# Side-chain swaps in a nanobody against a leucyl aminopeptidase

The target was leucyl aminopeptidase from Caulobacteraceae.

Target sequence: MNDYIELLGADGVPLRFRLNTRLEELPAMAGNFVCVRDKGGELEVICAGAANSLQSAAKAWKGARDKGAEALYVRLNVAGATRAQELDSLVERYKPAQVISEGPSA

Starting nanobody (VHH), numbered sequentially along the chain: QVQLQESGGGLVQAGGSLRLSCAASGTTFSDYIFGWYRQAPGKERELVAGISTGGDTDYADSVKSRFTISRDNAKNTVYLQMNSLKPEDTAVYYCAAFDEEDVGKSYWGQGTQVTVSS

The two are predicted to dock like this:
Amino acid sequence: MNDYIELLGADGVPLRFRLNTRLEELPAMAGNFVCVRDKGGELEVICAGAANSLQSAAKAWKGARDKGAEALYVRLNVAGATRAQELDSLVERYKPAQVISEGPSA
Amino acid sequence: QVQLQESGGGLVQAGGSLRLSCAASGTTFSDYIFGWYRQAPGKERELVAGISTGGDTDYADSVKSRFTISRDNAKNTVYLQMNSLKPEDTAVYYCAAFDEEDVGKSYWGQGTQVTVSS
Repeated sequence: MNDYIELLGADGVPLRFRLNTRLEELPAMAGNFVCVRDKGGELEVICAGAANSLQSAAKAWKGARDKGAEALYVRLNVAGATRAQELDSLVERYKPAQVISEGPSA
Repeated sequence: QVQLQESGGGLVQAGGSLRLSCAASGTTFSDYIFGWYRQAPGKERELVAGISTGGDTDYADSVKSRFTISRDNAKNTVYLQMNSLKPEDTAVYYCAAFDEEDVGKSYWGQGTQVTVSS
């Protein structure tokens, strides 16, 4: 898996995500995450989420692995409204089986 | 690497104000997202305020409207203005920096104690 991927949102806006290989390295900052697998050279998004702390993505990752996810990717994103908009955009484009939507902490 | 130094903590009466500062060195300050965190005894550390590279902010519900995070890229400093302080705000406050290009790395200050007496 690449260290970085770009996923296209609705309207074709690229969103850049970084590979997380160790759950203890998940940052304590808010952001978006995706759990993916390589399916014949294309990325399948099994789970997409918005988290008030990306450390909470660990639970979603374990569930997504049971559904065949091979990699966890994360993206820092401070503003809750932006996290929600980007999550909605990813869900529309990729239709993941699992969606995690932590509401804004504000 | 990035070094962070918090200052401005102390003892204050309920209803009072404090301004915390986080001075950053050894980095390109403008490339980092910053957060202020707090940890009270027996509790998990929590994010109370964050500020993006572009200046977008967000806050925990418990501090919204009372706390303001800001950054001064010319002074390489992040601030937390804390108003209308409550005893429940008593904690060690930490500044942290996050690189959008190396998300697995974060940098933390040593913390500064804030004690709010009733």

All structures and effects on binding were computed with a model rather than measured.

## Round 1: E100->Q

The swap E100->Q in CDR3 left the nanobody about as likely to bind, by the model. The glutamate had only grazed the target's L76, whereas the glutamine rested against that leucine and hydrogen-bonded to its backbone. The added contact brought no clear predicted benefit, and the starting design remained the parent sequence.

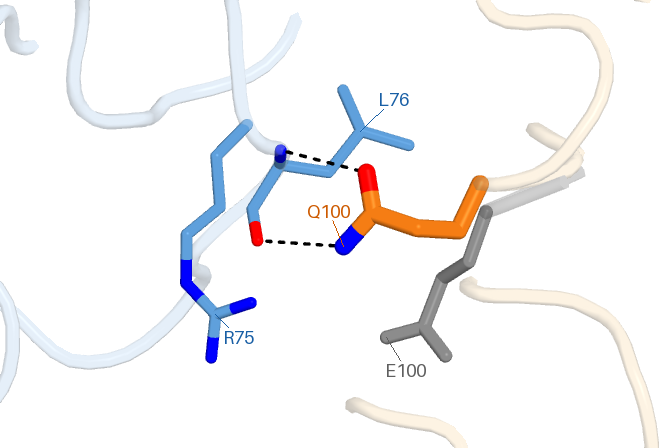
E100->Q beside target R75 and L76, with the old side chain in gray, the new one in orange and the target's residues in blue. These views use one predicted model apiece and draw its polar contacts as dashes; the description keeps to bonds found in a majority of the models.

## Round 2: I51->P

With I51->P in CDR2, the model found binding far less likely. I51 had made only glancing contact with target V78, yet the variant could not be placed on the target with confidence. Proline removes a backbone NH and restricts the chain's geometry, so the damage probably came from distorting the start of CDR2. I51 stayed.

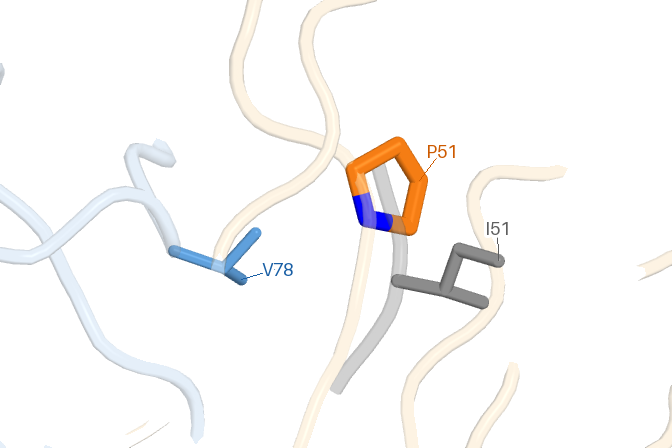
I51->P, shown with target V78.

## Round 3: F98->V

F98->V, near the base of CDR3, made predicted binding far less likely. The phenylalanine had lain across P27, A28 and M29, a nonpolar stretch of target loop, and with valine there was no reliable model of the complex. Valine is also hydrophobic, but it is short and branched and presumably could not cover the same surface. The swap was dropped.

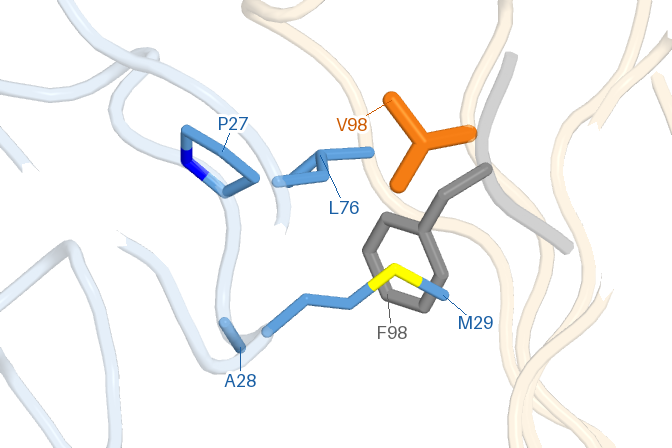
F98->V with target P27, A28, M29 and L76.

## Round 4: G50->D

The CDR2 swap G50->D also left the nanobody far less likely to bind in the model. G50 had sat just within reach of target V78, and the aspartate variant had no dependable placement. A plausible reading is that a charged side chain was forced into a tight space beside a hydrophobic residue, where it would be poorly solvated. The parent sequence kept its glycine.

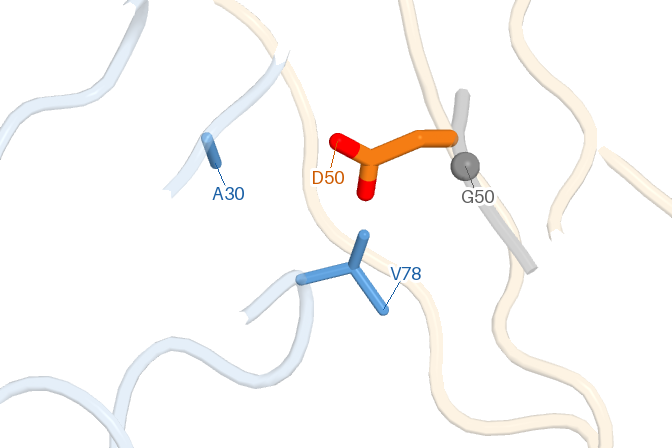
G50->D near target A30 and V78.

## Round 5: V103->P

V103->P in CDR3 made the nanobody more likely to bind, according to the model. The valine had nestled against target R18, P27, V74 and L76. Proline kept the three strand residues, R18, V74 and L76, and gave up P27, so extra contact did not explain the gain. Its ring may have held CDR3 in a suitable shape while still offering a nonpolar surface. This variant became the parent sequence.

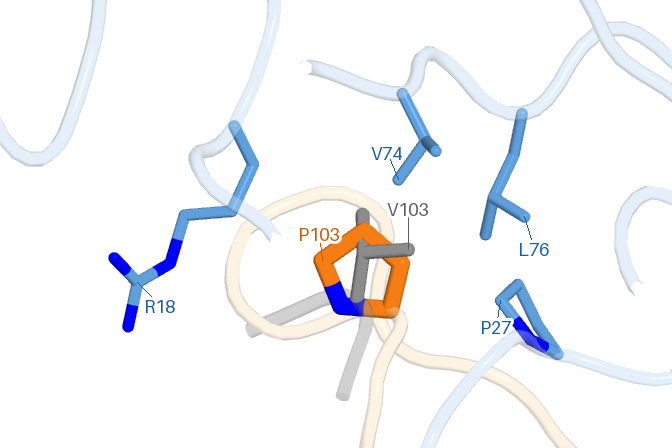
V103->P among target R18, P27, V74 and L76.

## Round 6: F98->T

Made on the new parent sequence, F98->T gave a design that the model judged far less likely to bind. The aromatic ring that had covered target P27, A28 and M29 was gone, and no trustworthy complex emerged. Threonine has roughly valine's shape with a hydroxyl in place of one methyl. Their similar results pointed to the missing ring, more than to polarity, as the cause. F98 was retained.

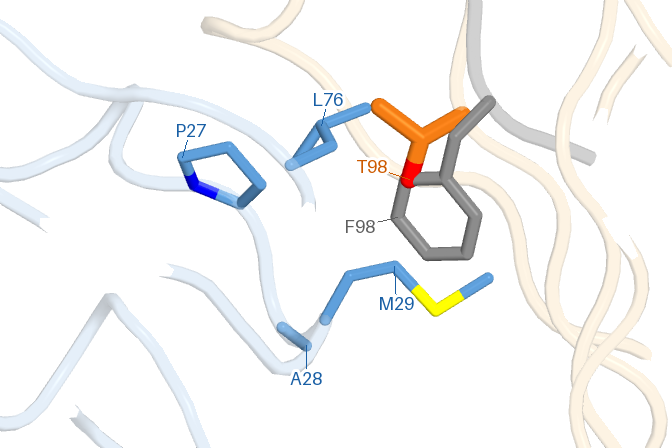
F98->T with target P27, A28, M29 and L76.

## Round 7: G35->I and D102->W

G35->I in CDR1 came together with D102->W in CDR3, and predicted binding became far less likely. G35 had skimmed target M29, while D102 had formed a salt bridge with target R18. The model could not settle on a position for the variant. Isoleucine may have crowded a spot with little room, and tryptophan removed the charge that paired with the arginine, but the two effects could not be separated. Neither swap was kept.

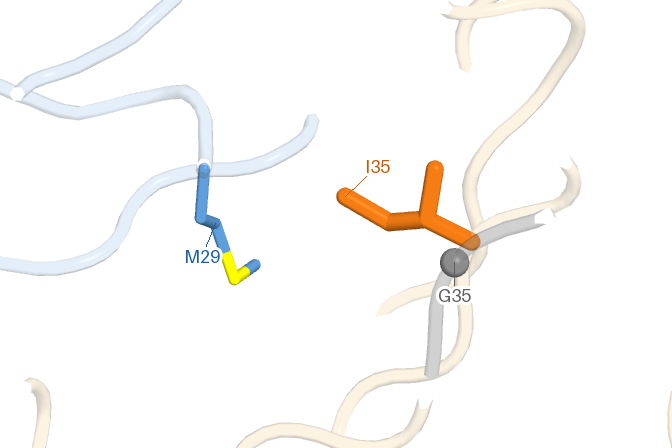
G35->I beside target M29.

## Round 8: D58->E

Lengthening a CDR2 acid with D58->E made little difference to the modelled likelihood of binding. The aspartate had leaned on target V78 and A79 and hydrogen-bonded to the backbone of G80. Glutamate held only the V78 contact. That suggested the A79 and G80 interactions were dispensable, at least while an acidic side chain still reached V78. The parent sequence stayed with D58.

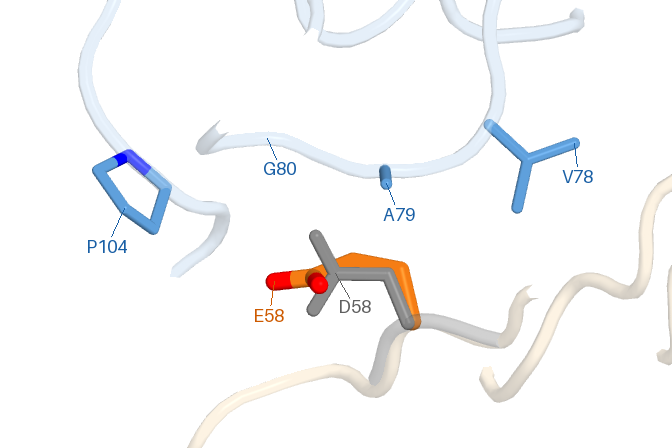
D58->E with target V78, A79, G80 and P104.

## Round 9: G104->S

After G104->S in CDR3, the model rated binding about as likely as before. The glycine had hardly reached E25, in a target helix, and serine made fuller contact with it. There was evidently room for a small polar side chain here, but touching the glutamate seemed to be worth little. The swap was not carried forward.

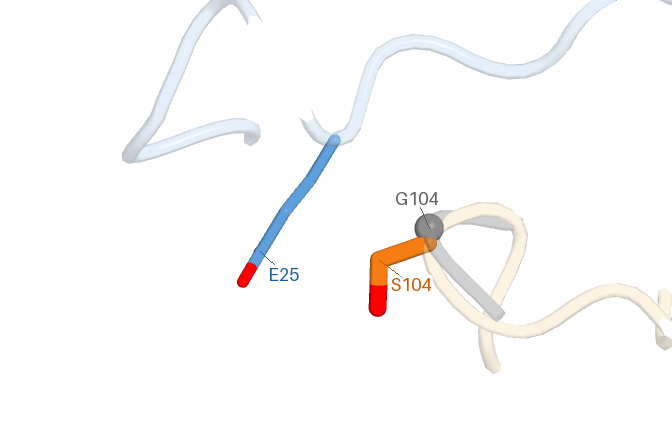
G104->S next to target E25.

## Round 10: D56->E

D56->E in CDR2 left the predicted chance of binding essentially unchanged. The aspartate had only brushed target V78, while the longer glutamate reached target A79 and hydrogen-bonded to T82. A surface hydrogen bond competes with water and ties down a flexible side chain, which may be why this one brought no net gain. D56 remained in the parent sequence.

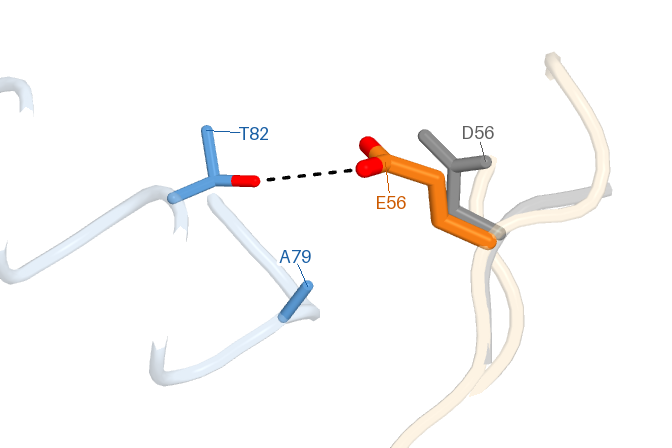
D56->E with target A79 and T82.

## Round 11: E100->W

By the model, E100->W in CDR3 made the nanobody less likely to bind. Tryptophan pressed against target L76, which the glutamate had scarcely met, and the binder's P103 picked up contact with target P27. These added contacts did not account for the decline. Since glutamine had been tolerated here, the trouble was more plausibly the bulky indole than the lost charge. The swap was set aside.

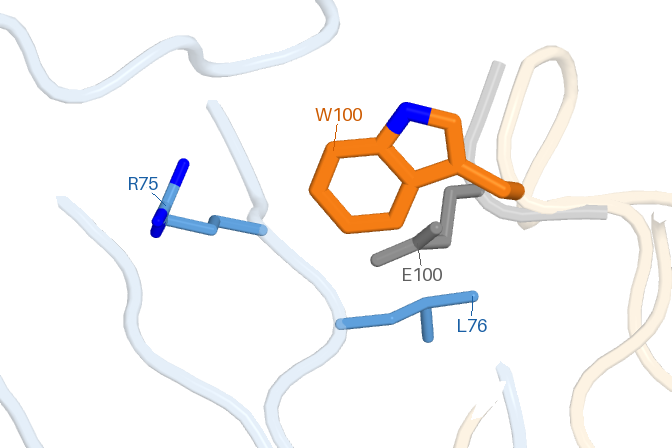
E100->W beside target R75 and L76.

## Round 12: I33->P and D99->R

Combining I33->P in CDR1 with D99->R in CDR3 produced a design far less likely to bind in the prediction. I33 had sat against the target's hydrophobic M29, L76 and V78, and D99 had been at the fringe of L76. No convincing bound arrangement was found for the variant. Proline could have bent CDR1 away from that patch, or arginine could have upset CDR3 through its size and reversed charge. The pair did not show which mattered, and both were discarded.

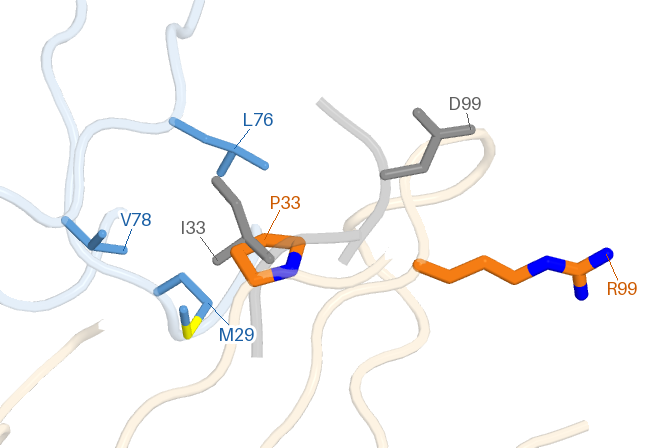
I33->P and D99->R with target M29, L76 and V78.

## Round 13: I33->V and E100->N

Combining I33->V in CDR1 with E100->N in CDR3 produced a design more likely to bind in the prediction. V33 stayed against target M29 and L76 but no longer reached V78, and N100 touched L76 as lightly as the glutamate had. Elsewhere, the binder's P103 gained contact with target P27, and its E101 lost a backbone hydrogen bond to target R18.

The smaller side chains may have let the loops settle more comfortably, though the contacts gave no clear explanation. The P27 contact alone was a weak candidate, having also appeared with E100->W. Neither swap could be credited separately, and both passed into the parent sequence alongside P103.

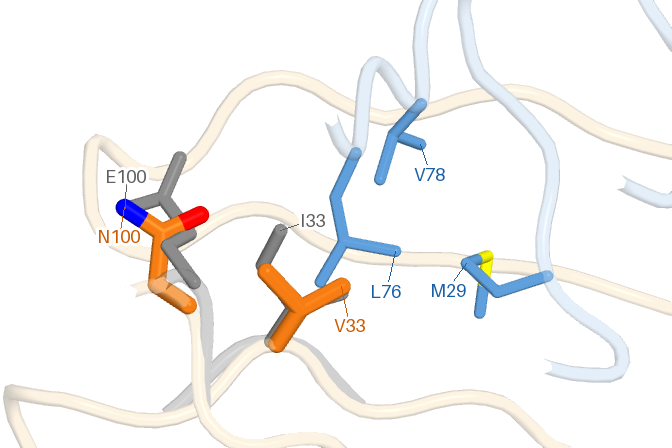
I33->V and E100->N with target M29, L76 and V78.

## Round 14: S52->L and T57->I

Two CDR2 swaps, S52->L and T57->I, together made binding far less likely by the model. S52 had fitted against target V78, and T57 had lain at the edge of V78 and A79. Although larger hydrophobic residues might seem a good match for that loop, the variant's placement was too uncertain to interpret. Leucine may have been too big for the serine's space, but an effect of the isoleucine could not be excluded. The parent sequence was unchanged.

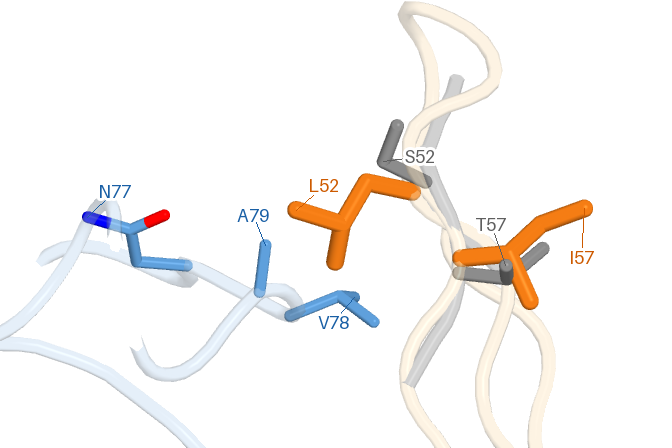
S52->L and T57->I, superimposed on the earlier design's pose, with target N77, V78 and A79.

## Round 15: F98->I

The model found the nanobody far less likely to bind with F98->I. Isoleucine contacted target M29 and L76 but left P27 and A28, which the phenylalanine had covered. The binder's W108 also came off target A28, and its D58 lost target A79 while gaining a salt bridge to R83. Taken with valine and threonine, this suggested that the position needed the reach and flat face of the ring, which a beta-branched side chain could not supply. F98 stayed.

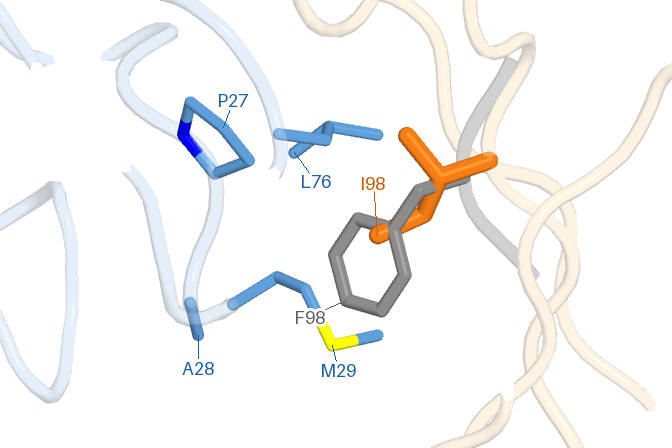
F98->I with target P27, A28, M29 and L76.

## Round 16: G35->N and D102->A

With G35->N in CDR1 and D102->A in CDR3, modelled binding was far less likely. Alanine could not maintain the salt bridge to target R18, and asparagine added a polar side chain where the glycine had just met target M29. The complex could not be predicted with confidence. As in round 7, filling position 35 and neutralizing position 102 came together, so the loss could not be assigned to either. Both swaps were dropped.

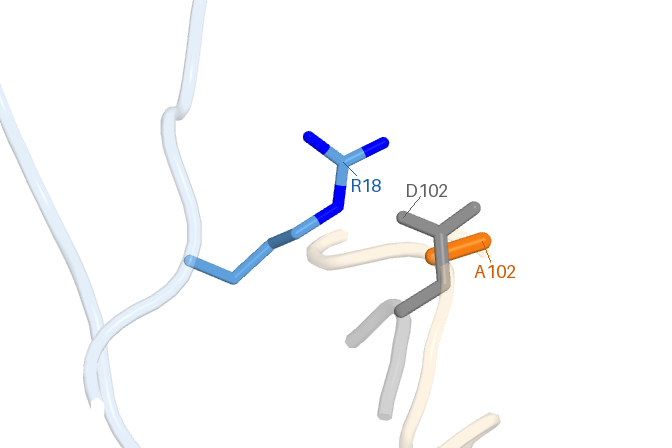
D102->A, superimposed on the earlier design's pose, with target R18.

## Round 17: D102->G

On its own, D102->G left the design less likely to bind, by the model. The salt bridge to target R18 gave way to a hydrogen bond from the glycine backbone. The neighboring P103 lost its contact with target L76, while the framework's D61 gained one with target S105. The backbone bond was apparently an incomplete substitute for the charge pair, and glycine may also have loosened the loop. The decline was milder than in rounds 7 and 16, which hinted that the swaps at position 35 had done harm of their own, though the replacements for D102 differed too. D102 was kept.

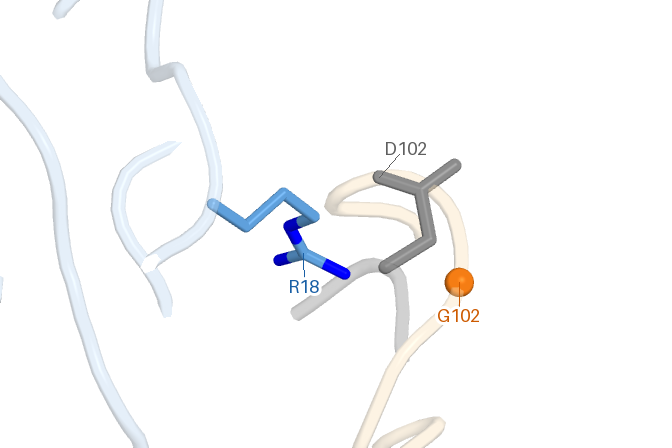
D102->G beside target R18.

## Round 18: D99->G

D99->G in CDR3 was about neutral for the predicted likelihood of binding. Aspartate and glycine alike made only marginal contact with target L76. Unlike D102, this acid had no charged partner on the target, which probably explained why the same substitution cost so little here. The parent sequence retained D99.

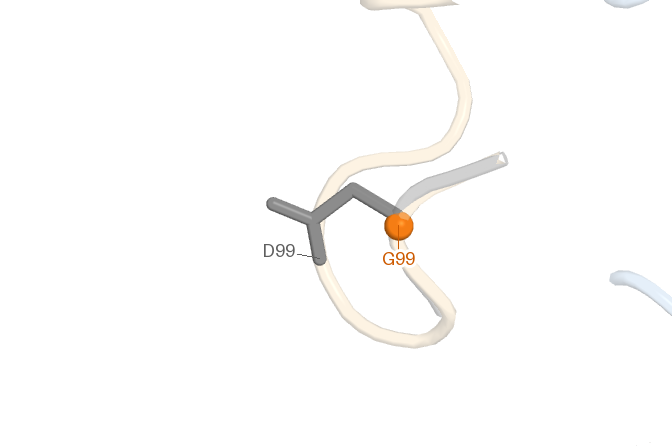
D99->G, with no target residue near enough to be drawn.

## Round 19: V33->W

V33->W in CDR1 made the nanobody far less likely to bind, in the model's estimate. Valine had rested on target M29 and L76, whereas tryptophan lay along L76, N77 and V78 and left M29. The binder's L47 also lost target M29, and its S52 lost target V78. The indole seemed to act as a wedge, making contacts of its own while lifting its neighbors off the surface. V33 stayed.

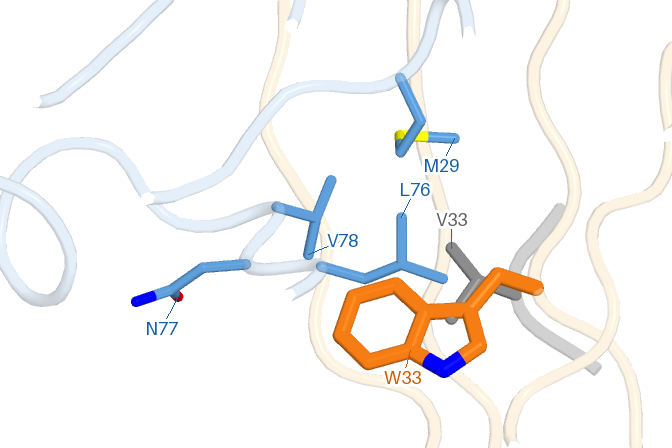
V33->W with target M29, L76, N77 and V78.

## The resulting design: I33->V, E100->N and V103->P

The best design was the parent sequence established in round 13, carrying I33->V, E100->N and V103->P. By the model it was far more likely to bind than the starting nanobody, and its interface was predicted with confidence.

Final sequence: QVQLQESGGGLVQAGGSLRLSCAASGTTFSDYVFGWYRQAPGKERELVAGISTGGDTDYADSVKSRFTISRDNAKNTVYLQMNSLKPEDTAVYYCAAFDNEDPGKSYWGQGTQVTVSS

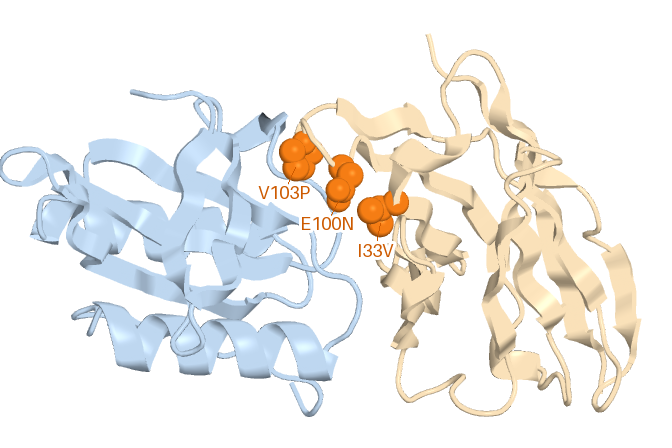
The whole final complex, with the target in pale blue, the binder in pale orange and the side chains changed by I33->V, E100->N and V103->P as orange spheres.

## What the predictions favored against this target

The predictions favored a close, mostly nonpolar fit over two target segments, P27 to M29 and V74 to V78. The binder's F98 covered the first and appeared to need its aromatic ring, since valine, threonine and isoleucine all made predicted binding far less likely. Around it, framework residues Y37 and W108 met target A28, with Y37 hydrogen-bonding to its backbone, and L47 met target M29. Those framework positions were never varied.

Compact side chains suited the rest of this surface. Proline was preferred to valine at binder position 103, against target R18, P27, V74 and L76. Position 33 did best with valine, a gain seen only together with N100, and did poorly with tryptophan. Beside the nonpolar patch, the binder's E101 and D102 paired with target R16 and R18. The predictions supported keeping the acid at 102, while the one at 101 went untested.

The model was largely indifferent to the modest swaps at binder positions 56, 58, 99 and 104, and to glutamine at 100, even when they added a hydrogen bond. It disfavored tryptophan at 33 or 100, aspartate in place of G50, and proline at 51. Keeping G35 and S52 small also looked safer, although that evidence came only from paired swaps. Overall, the predictions favored a binder with a ring at 98, an acid at 102 and compact nonpolar residues at 33 and 103, without added bulk that might push them off the target.